Biochemist: What is the target, and where does the binder sit?

Structural biologist: It is single-stranded DNA-binding protein, which coats and protects exposed DNA strands. Two helices of a 73-residue minibinder lie against a site made mostly of β-strands.

Biochemist: The target sequence is: MNALKNKVQLIGNLGQDPEIVNMDNGNKLAKFSIATTETYKNAQGERVDDTQWHNVVAWGKTAEIVENYLTKGKQVAVEGKLTHRSYETKEGEKRYITEVRCNELLMLGK

The starting binder is: SSEQIMRDLRALMEAFQRLMEELRAVMEAGGGSKEAQERMADIMRQMGLALRLMPTGYPQLMREMMRELEANQ

Co-folded model of the target and the binder:
């Protein structure tokens, strides 16, 4: 059961093939991004596309599914939770990243 | 746009139909093995996600259609 406090659902398309990392302990991590595009009219009556990119991470069995079935352009539905973390670059700069931790995945159409 | 929402809903329905066909095939091939039971569980989880997304989409479609009608006045 998904937690009521933190639940994300996205439908989008992969921008590139997923990145797969096999850990020393045998666990698997898959990282990919999906695009969601919404079209609306602005105040001037012009059609505008708003494309947002979402970082998605999957672990274990879900990561294996990603590795086996997802490629650039594939449409997917993702259900998971929103997470925030930081890391430090080699130059010592702190970076912040927002990711969806994927709990369930559904491949759509093409 | 309402057109995009309809395409997404159609994609969800088509995915659900494919999953139902795959589930039937696993059952017909002898669904008693541990591997078959795990595969059926995976299929049902994906079907569940499709079913959770569809009720979200129809109200969005209605709202978007209303916005489009108002914008044409």
């Amino acid at each position: 059961m998904n937690a009521l406090k933190n639940k994300v659902q996205l439908i989008g398309n992969l921008g590139q093939d997923p990145e797969i990392v096999n850990m020393d302990n045998g666990n698997k991590l898959a990282k990919f991004s999906i695009a969601t595009t919404e079209t609306y009219k602005n105040a001037q009556g012009e059609r505008v596309d708003d494309t947002q990119w979402h970082n998605v991470v999957a672990w274990g069995k879900t990561a294996e599914i990603v590795e086996n079935y997802l490629t650039k352009g594939k449409q997917v539905a993702v259900e998971g939770k929103l997470t925030h973390r930081s890391y430090e670059t080699k130059e010592g700069e702190k970076r912040y990243i927002t990711e969806v931790r994927c709990n369930e995945l559904l491949m759509l159409g093409k | 746009s309402s057109e995009q929402i309809m395409r997404d809903l159609r994609a969800l329905m088509e995915a659900f139909q494919r999953l139902m066909e795959e589930l039937r095939a696993v059952m017909e091939a002898g669904g008693g093995s541990k591997e078959a039971q795990e595969r059926m569980a995976d299929i049902m989880r994906q079907m569940g996600l499709a079913l959770r997304l569809m009720p979200t989409g129809y109200p969005q479609l209605m709202r978007e259609m209303m916005r489009e009608l108002e914008a044409n006045q």

Structural biologist: All the structures and binding outcomes here come from computation, and none from measurement.

Biochemist: Binder R52, in helix 2, forms a salt bridge with target E79. Rate R52→H as positive, negative or null for affinity.

Structural biologist: Negative, by prediction. H52 hydrogen-bonds to target Q9, and the E79 bridge is gone. A shorter, mostly neutral side chain probably cannot replace that charge pair, so R52 stays.

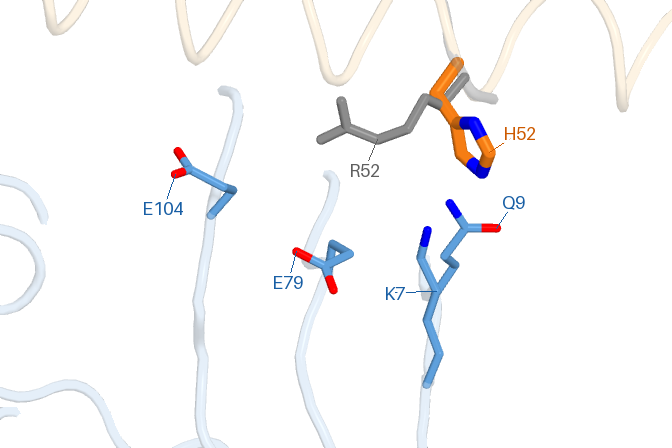
R52→H beside target K7, Q9, E79 and E104, with the old side chain gray, the new one orange and target residues blue. Only one of the repeated predictions is pictured each time, with dashes for its possible hydrogen bonds; some don't hold up in repeat predictions, and the text doesn't count them.

Biochemist: Binder R45, also in helix 2, rests against target E104. Does binding get worse or better with R45→Y?

Structural biologist: Neither, in the model. Tyrosine keeps that contact and adds a hydrogen bond to E104, but binder D8 and L49 lose some contacts, perhaps offsetting it. We keep only improvements, so the baseline stands.

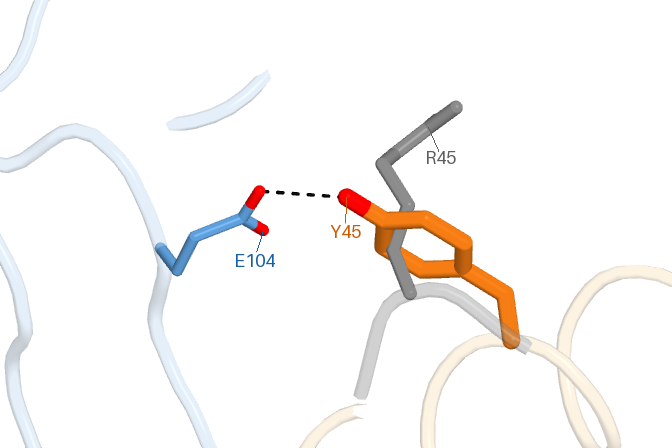
R45→Y beside target E104.

Biochemist: In helix 1, binder L12 touches target I11 and L108. Does L12→A cost us any binding?

Structural biologist: No, predicted binding holds. Alanine only grazes target L108, while binder Q4 gains a hydrogen bond to the backbone of target T37. Leucine's bulk seems dispensable here.

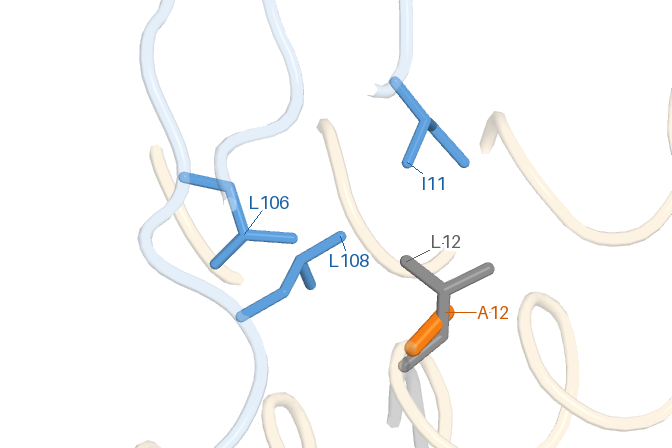
L12→A near target I11, L106 and L108.

Biochemist: Binder L53, in helix 2, lies against target Q9 and I11. How do you rate L53→Q?

Structural biologist: Strongly negative for predicted affinity. The model cannot place this variant reliably, so its contacts are unknown. Burying a polar amide beside target I11 is plausibly costly.

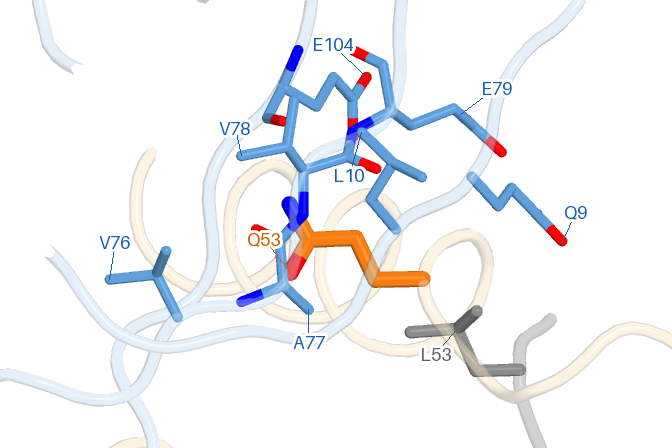
L53→Q laid onto the baseline's pose, near target Q9, L10, A77 and V78.

Biochemist: Binder A15, in helix 1, touches target L106. Is binding worse or better with A15→L?

Structural biologist: Worse, the model predicts, and it gives no dependable arrangement of the complex. Leucine may be too long for the space over target L106.

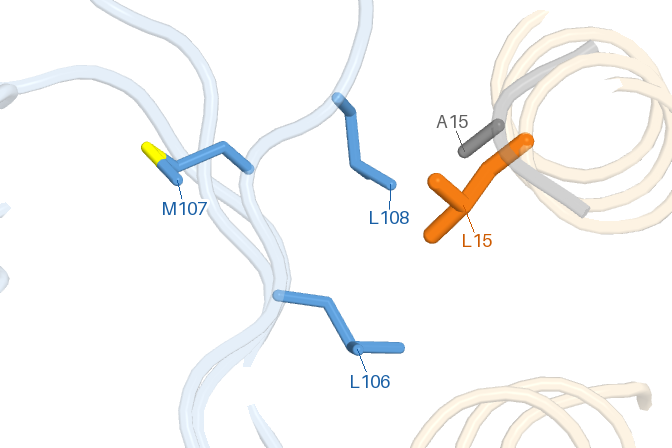
A15→L near target L106, M107 and L108.

Biochemist: Back to binder L53, on target Q9 and I11. Does L53→F cost us anything?

Structural biologist: No, it gains predicted binding and becomes the baseline. The ring keeps both contacts and adds target L10 and A77, the latter no longer touched by binder L49. A broader hydrophobic side chain probably covers these strands more fully.

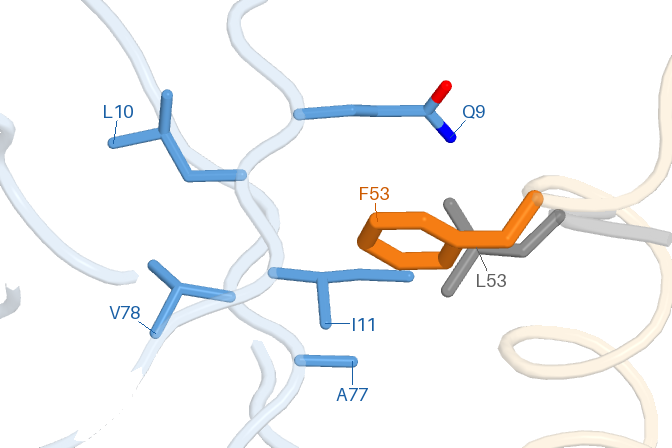
L53→F among target Q9, L10, I11, A77 and V78.

Biochemist: Binder R67, late in helix 2, has no consistent target contact. Is R67→E positive, negative or null?

Structural biologist: Null, as computed. Glutamate finds no lasting partner either, so this position is probably too remote for the charge reversal to matter.

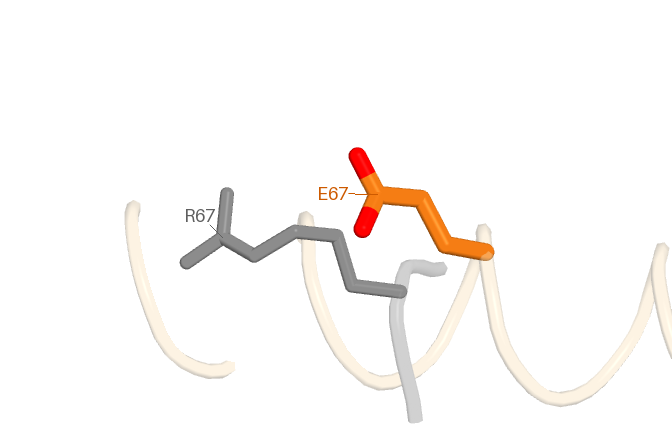
R67→E, with no target residue close enough to draw.

Biochemist: Binder A15 still sits on target L106. Does A15→V make binding worse or better?

Structural biologist: Neither is expected. Valine reaches target L108 as well as L106, while binder L12 loses target I11 and binder F53 loses target L10. Given the leucine result on the earlier baseline, there seems to be room for only modest growth.

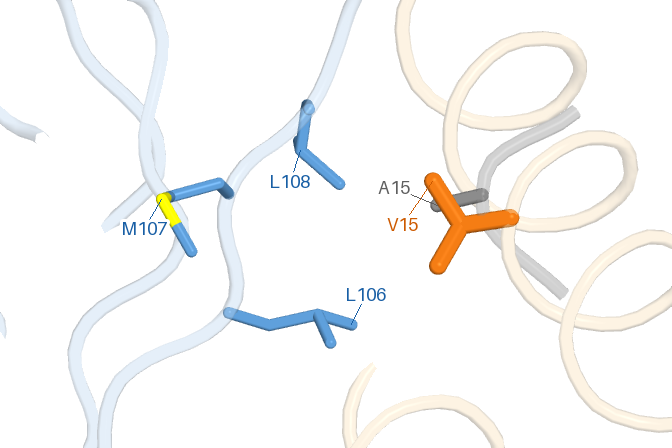
A15→V near target L106, M107 and L108.

Biochemist: In this baseline, binder L12 leans on target I11. Is there a cost to L12→F?

Structural biologist: Yes, a large predicted loss. The ring touches target I11, A77, L106 and L108, but binder A15 leaves target L106, and binder Q4 loses hydrogen bonds to the backbone of target T37 and T39. The ring may gain its contacts by pushing helix 1 out of place.

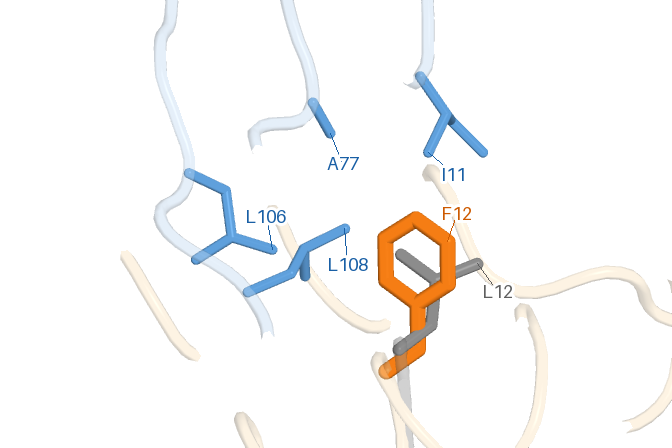
L12→F among target I11, A77, L106 and L108.

Biochemist: Binder E70, near the end of helix 2, makes no persistent contact with the target. Rate E70→A.

Structural biologist: Null for modelled affinity. Alanine also stays clear of the target, which probably explains why.

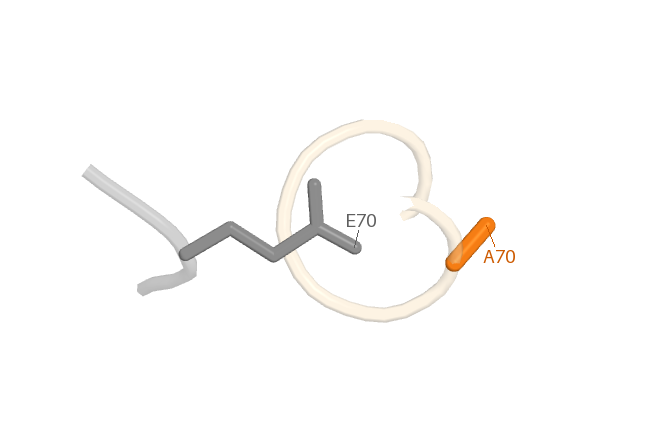
E70→A, with the old binder laid onto the new pose and no target residue close enough to draw.

Biochemist: Binder P55, in helix 2, also lacks a regular target partner. Is binding worse or better with P55→E?

Structural biologist: Far better, by prediction, and this becomes the baseline, with F53 retained. E55 has no stable target contact to explain the gain, but neighbouring binder T56 now hydrogen-bonds to target Q9. Proline lacks the backbone NH that helices use for hydrogen bonding, so replacing it may let this stretch settle against the target. This variant cannot separate losing proline from gaining glutamate.

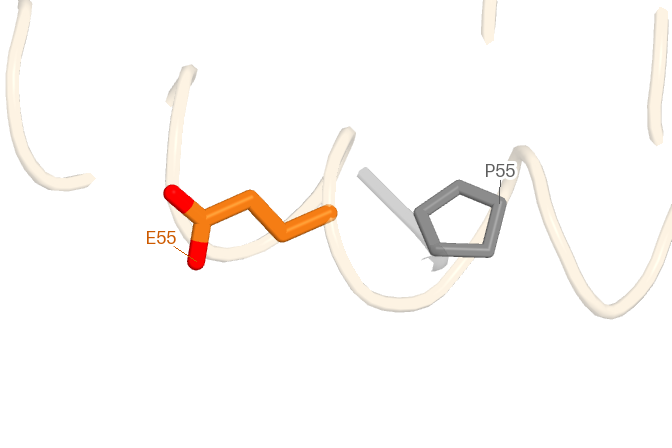
P55→E, with no target residue close enough to draw.

Biochemist: Binder F53 now contacts target Q9, L10, I11, A77 and V78. Does F53→P cost us binding?

Structural biologist: Yes, predicted binding falls sharply, and no trustworthy placement emerges. Proline removes the ring and probably distorts the helix as well.

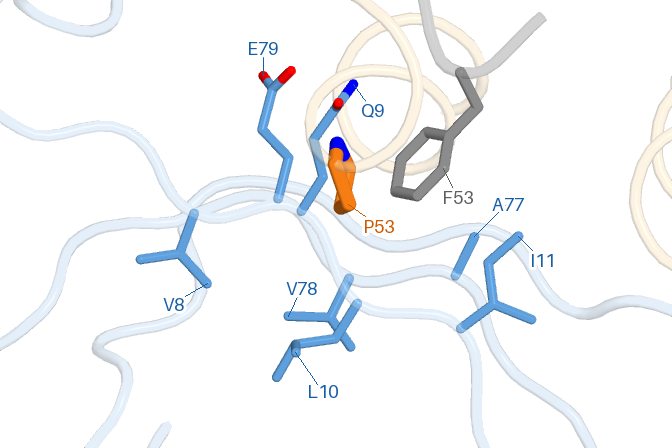
F53→P laid onto the baseline's pose, near target Q9, L10, I11, A77 and V78.

Biochemist: Binder R18, in helix 1, hydrogen-bonds to the backbone of target G109. How does R18→H rate?

Structural biologist: Null, in the prediction. Histidine loses that bond and forms no lasting replacement. A bond to a loop at the target's tail may be worth little, since water competes for it.

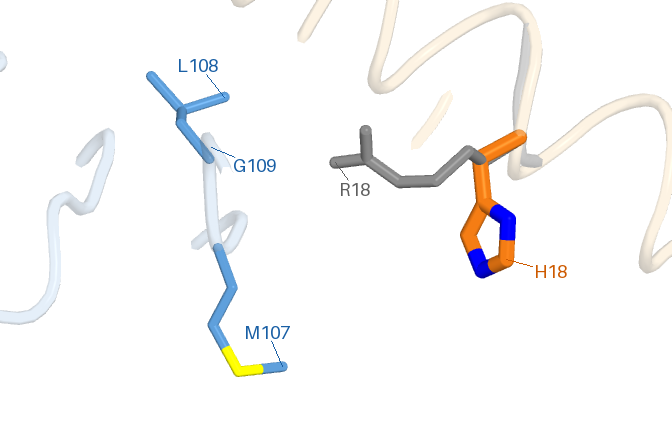
R18→H near target M107, L108 and G109.

Biochemist: Binder L12 here touches target I11 and L108. Does binding get worse or better with L12→H?

Structural biologist: Far worse, as modelled, although histidine keeps both contacts and adds target A77. Its polarity may suit this hydrophobic patch poorly. But phenylalanine also fares badly and alanine is tolerated, so the shared problem is more likely a rigid ring.

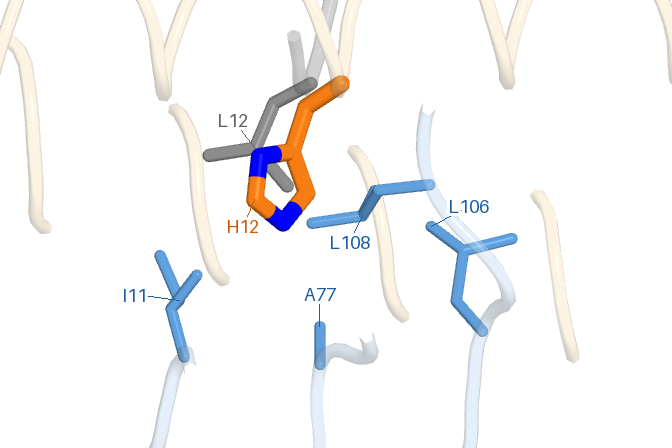
L12→H among target I11, A77, L106 and L108.

Biochemist: Next door in helix 1, binder A11 meets target L108. Do we lose anything with A11→L?

Structural biologist: No, computed binding is about level. Leucine only brushes target Q75, L108 and G109, while binder R52 gains packing against target E79. The added bulk probably lies at the rim, where it buries little.

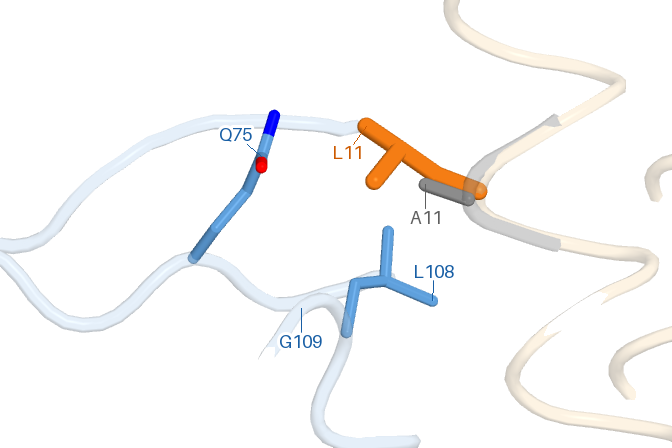
A11→L near target Q75, L108 and G109.

Biochemist: Binder L49, in helix 2, nestles against target E79, E104, L105 and L106. Rate L49→Y.

Structural biologist: Strongly negative, the model says. Tyrosine still touches target E79 and E104, and hydrogen-bonds to the latter, but gives up L105 and L106. Binder R52 also loses its salt bridges to both glutamates, though it moves away from the like charge of target K7. The larger side chain seems to disrupt both the packing and the neighbouring charge pairs.

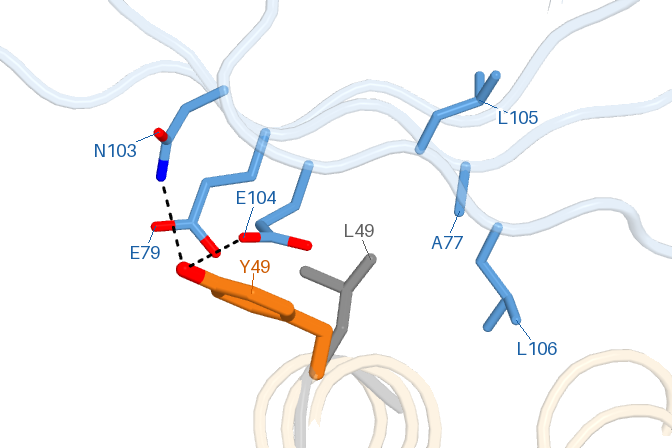
L49→Y among target A77, E79, E104, L105 and L106.

Biochemist: Which design ranks best overall?

Structural biologist: The one carrying L53→F and P55→E, which is predicted to bind far better than the start, with a confidently modelled interface. Its sequence is: SSEQIMRDLRALMEAFQRLMEELRAVMEAGGGSKEAQERMADIMRQMGLALRFMETGYPQLMREMMRELEANQ

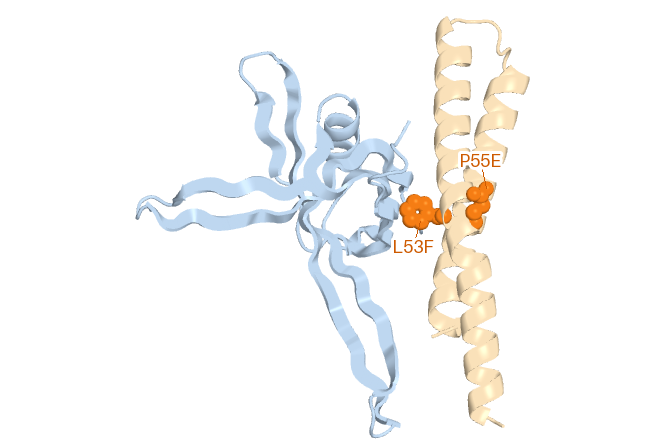
The whole final complex, with the target pale blue, the binder pale orange, and the changed side chains F53 and E55 as orange spheres.

Biochemist: So what does this target want from a binder?

Structural biologist: The predictions favor a hydrophobic centre on helix 2: phenylalanine at binder position 53, over target Q9, L10, I11, A77 and V78, and leucine at 49, reaching target L105 and L106. Beside these they favor arginine at 52, paired with target E79 and E104, and glutamate over proline at 55, with binder T56 bonded to target Q9.

On helix 1 they favor compact aliphatic side chains facing target I11, L106 and L108: leucine or alanine at binder position 12, and alanine or valine at 15. Binder positions 11, 18, 45, 67 and 70 each tolerate the one change tried. The salt bridge from binder D42 to target K61 is present, but its worth is untested.

In the binder, the predictions argue against rings at 12, leucine at 15, tyrosine at 49, histidine at 52, and glutamine or proline at 53.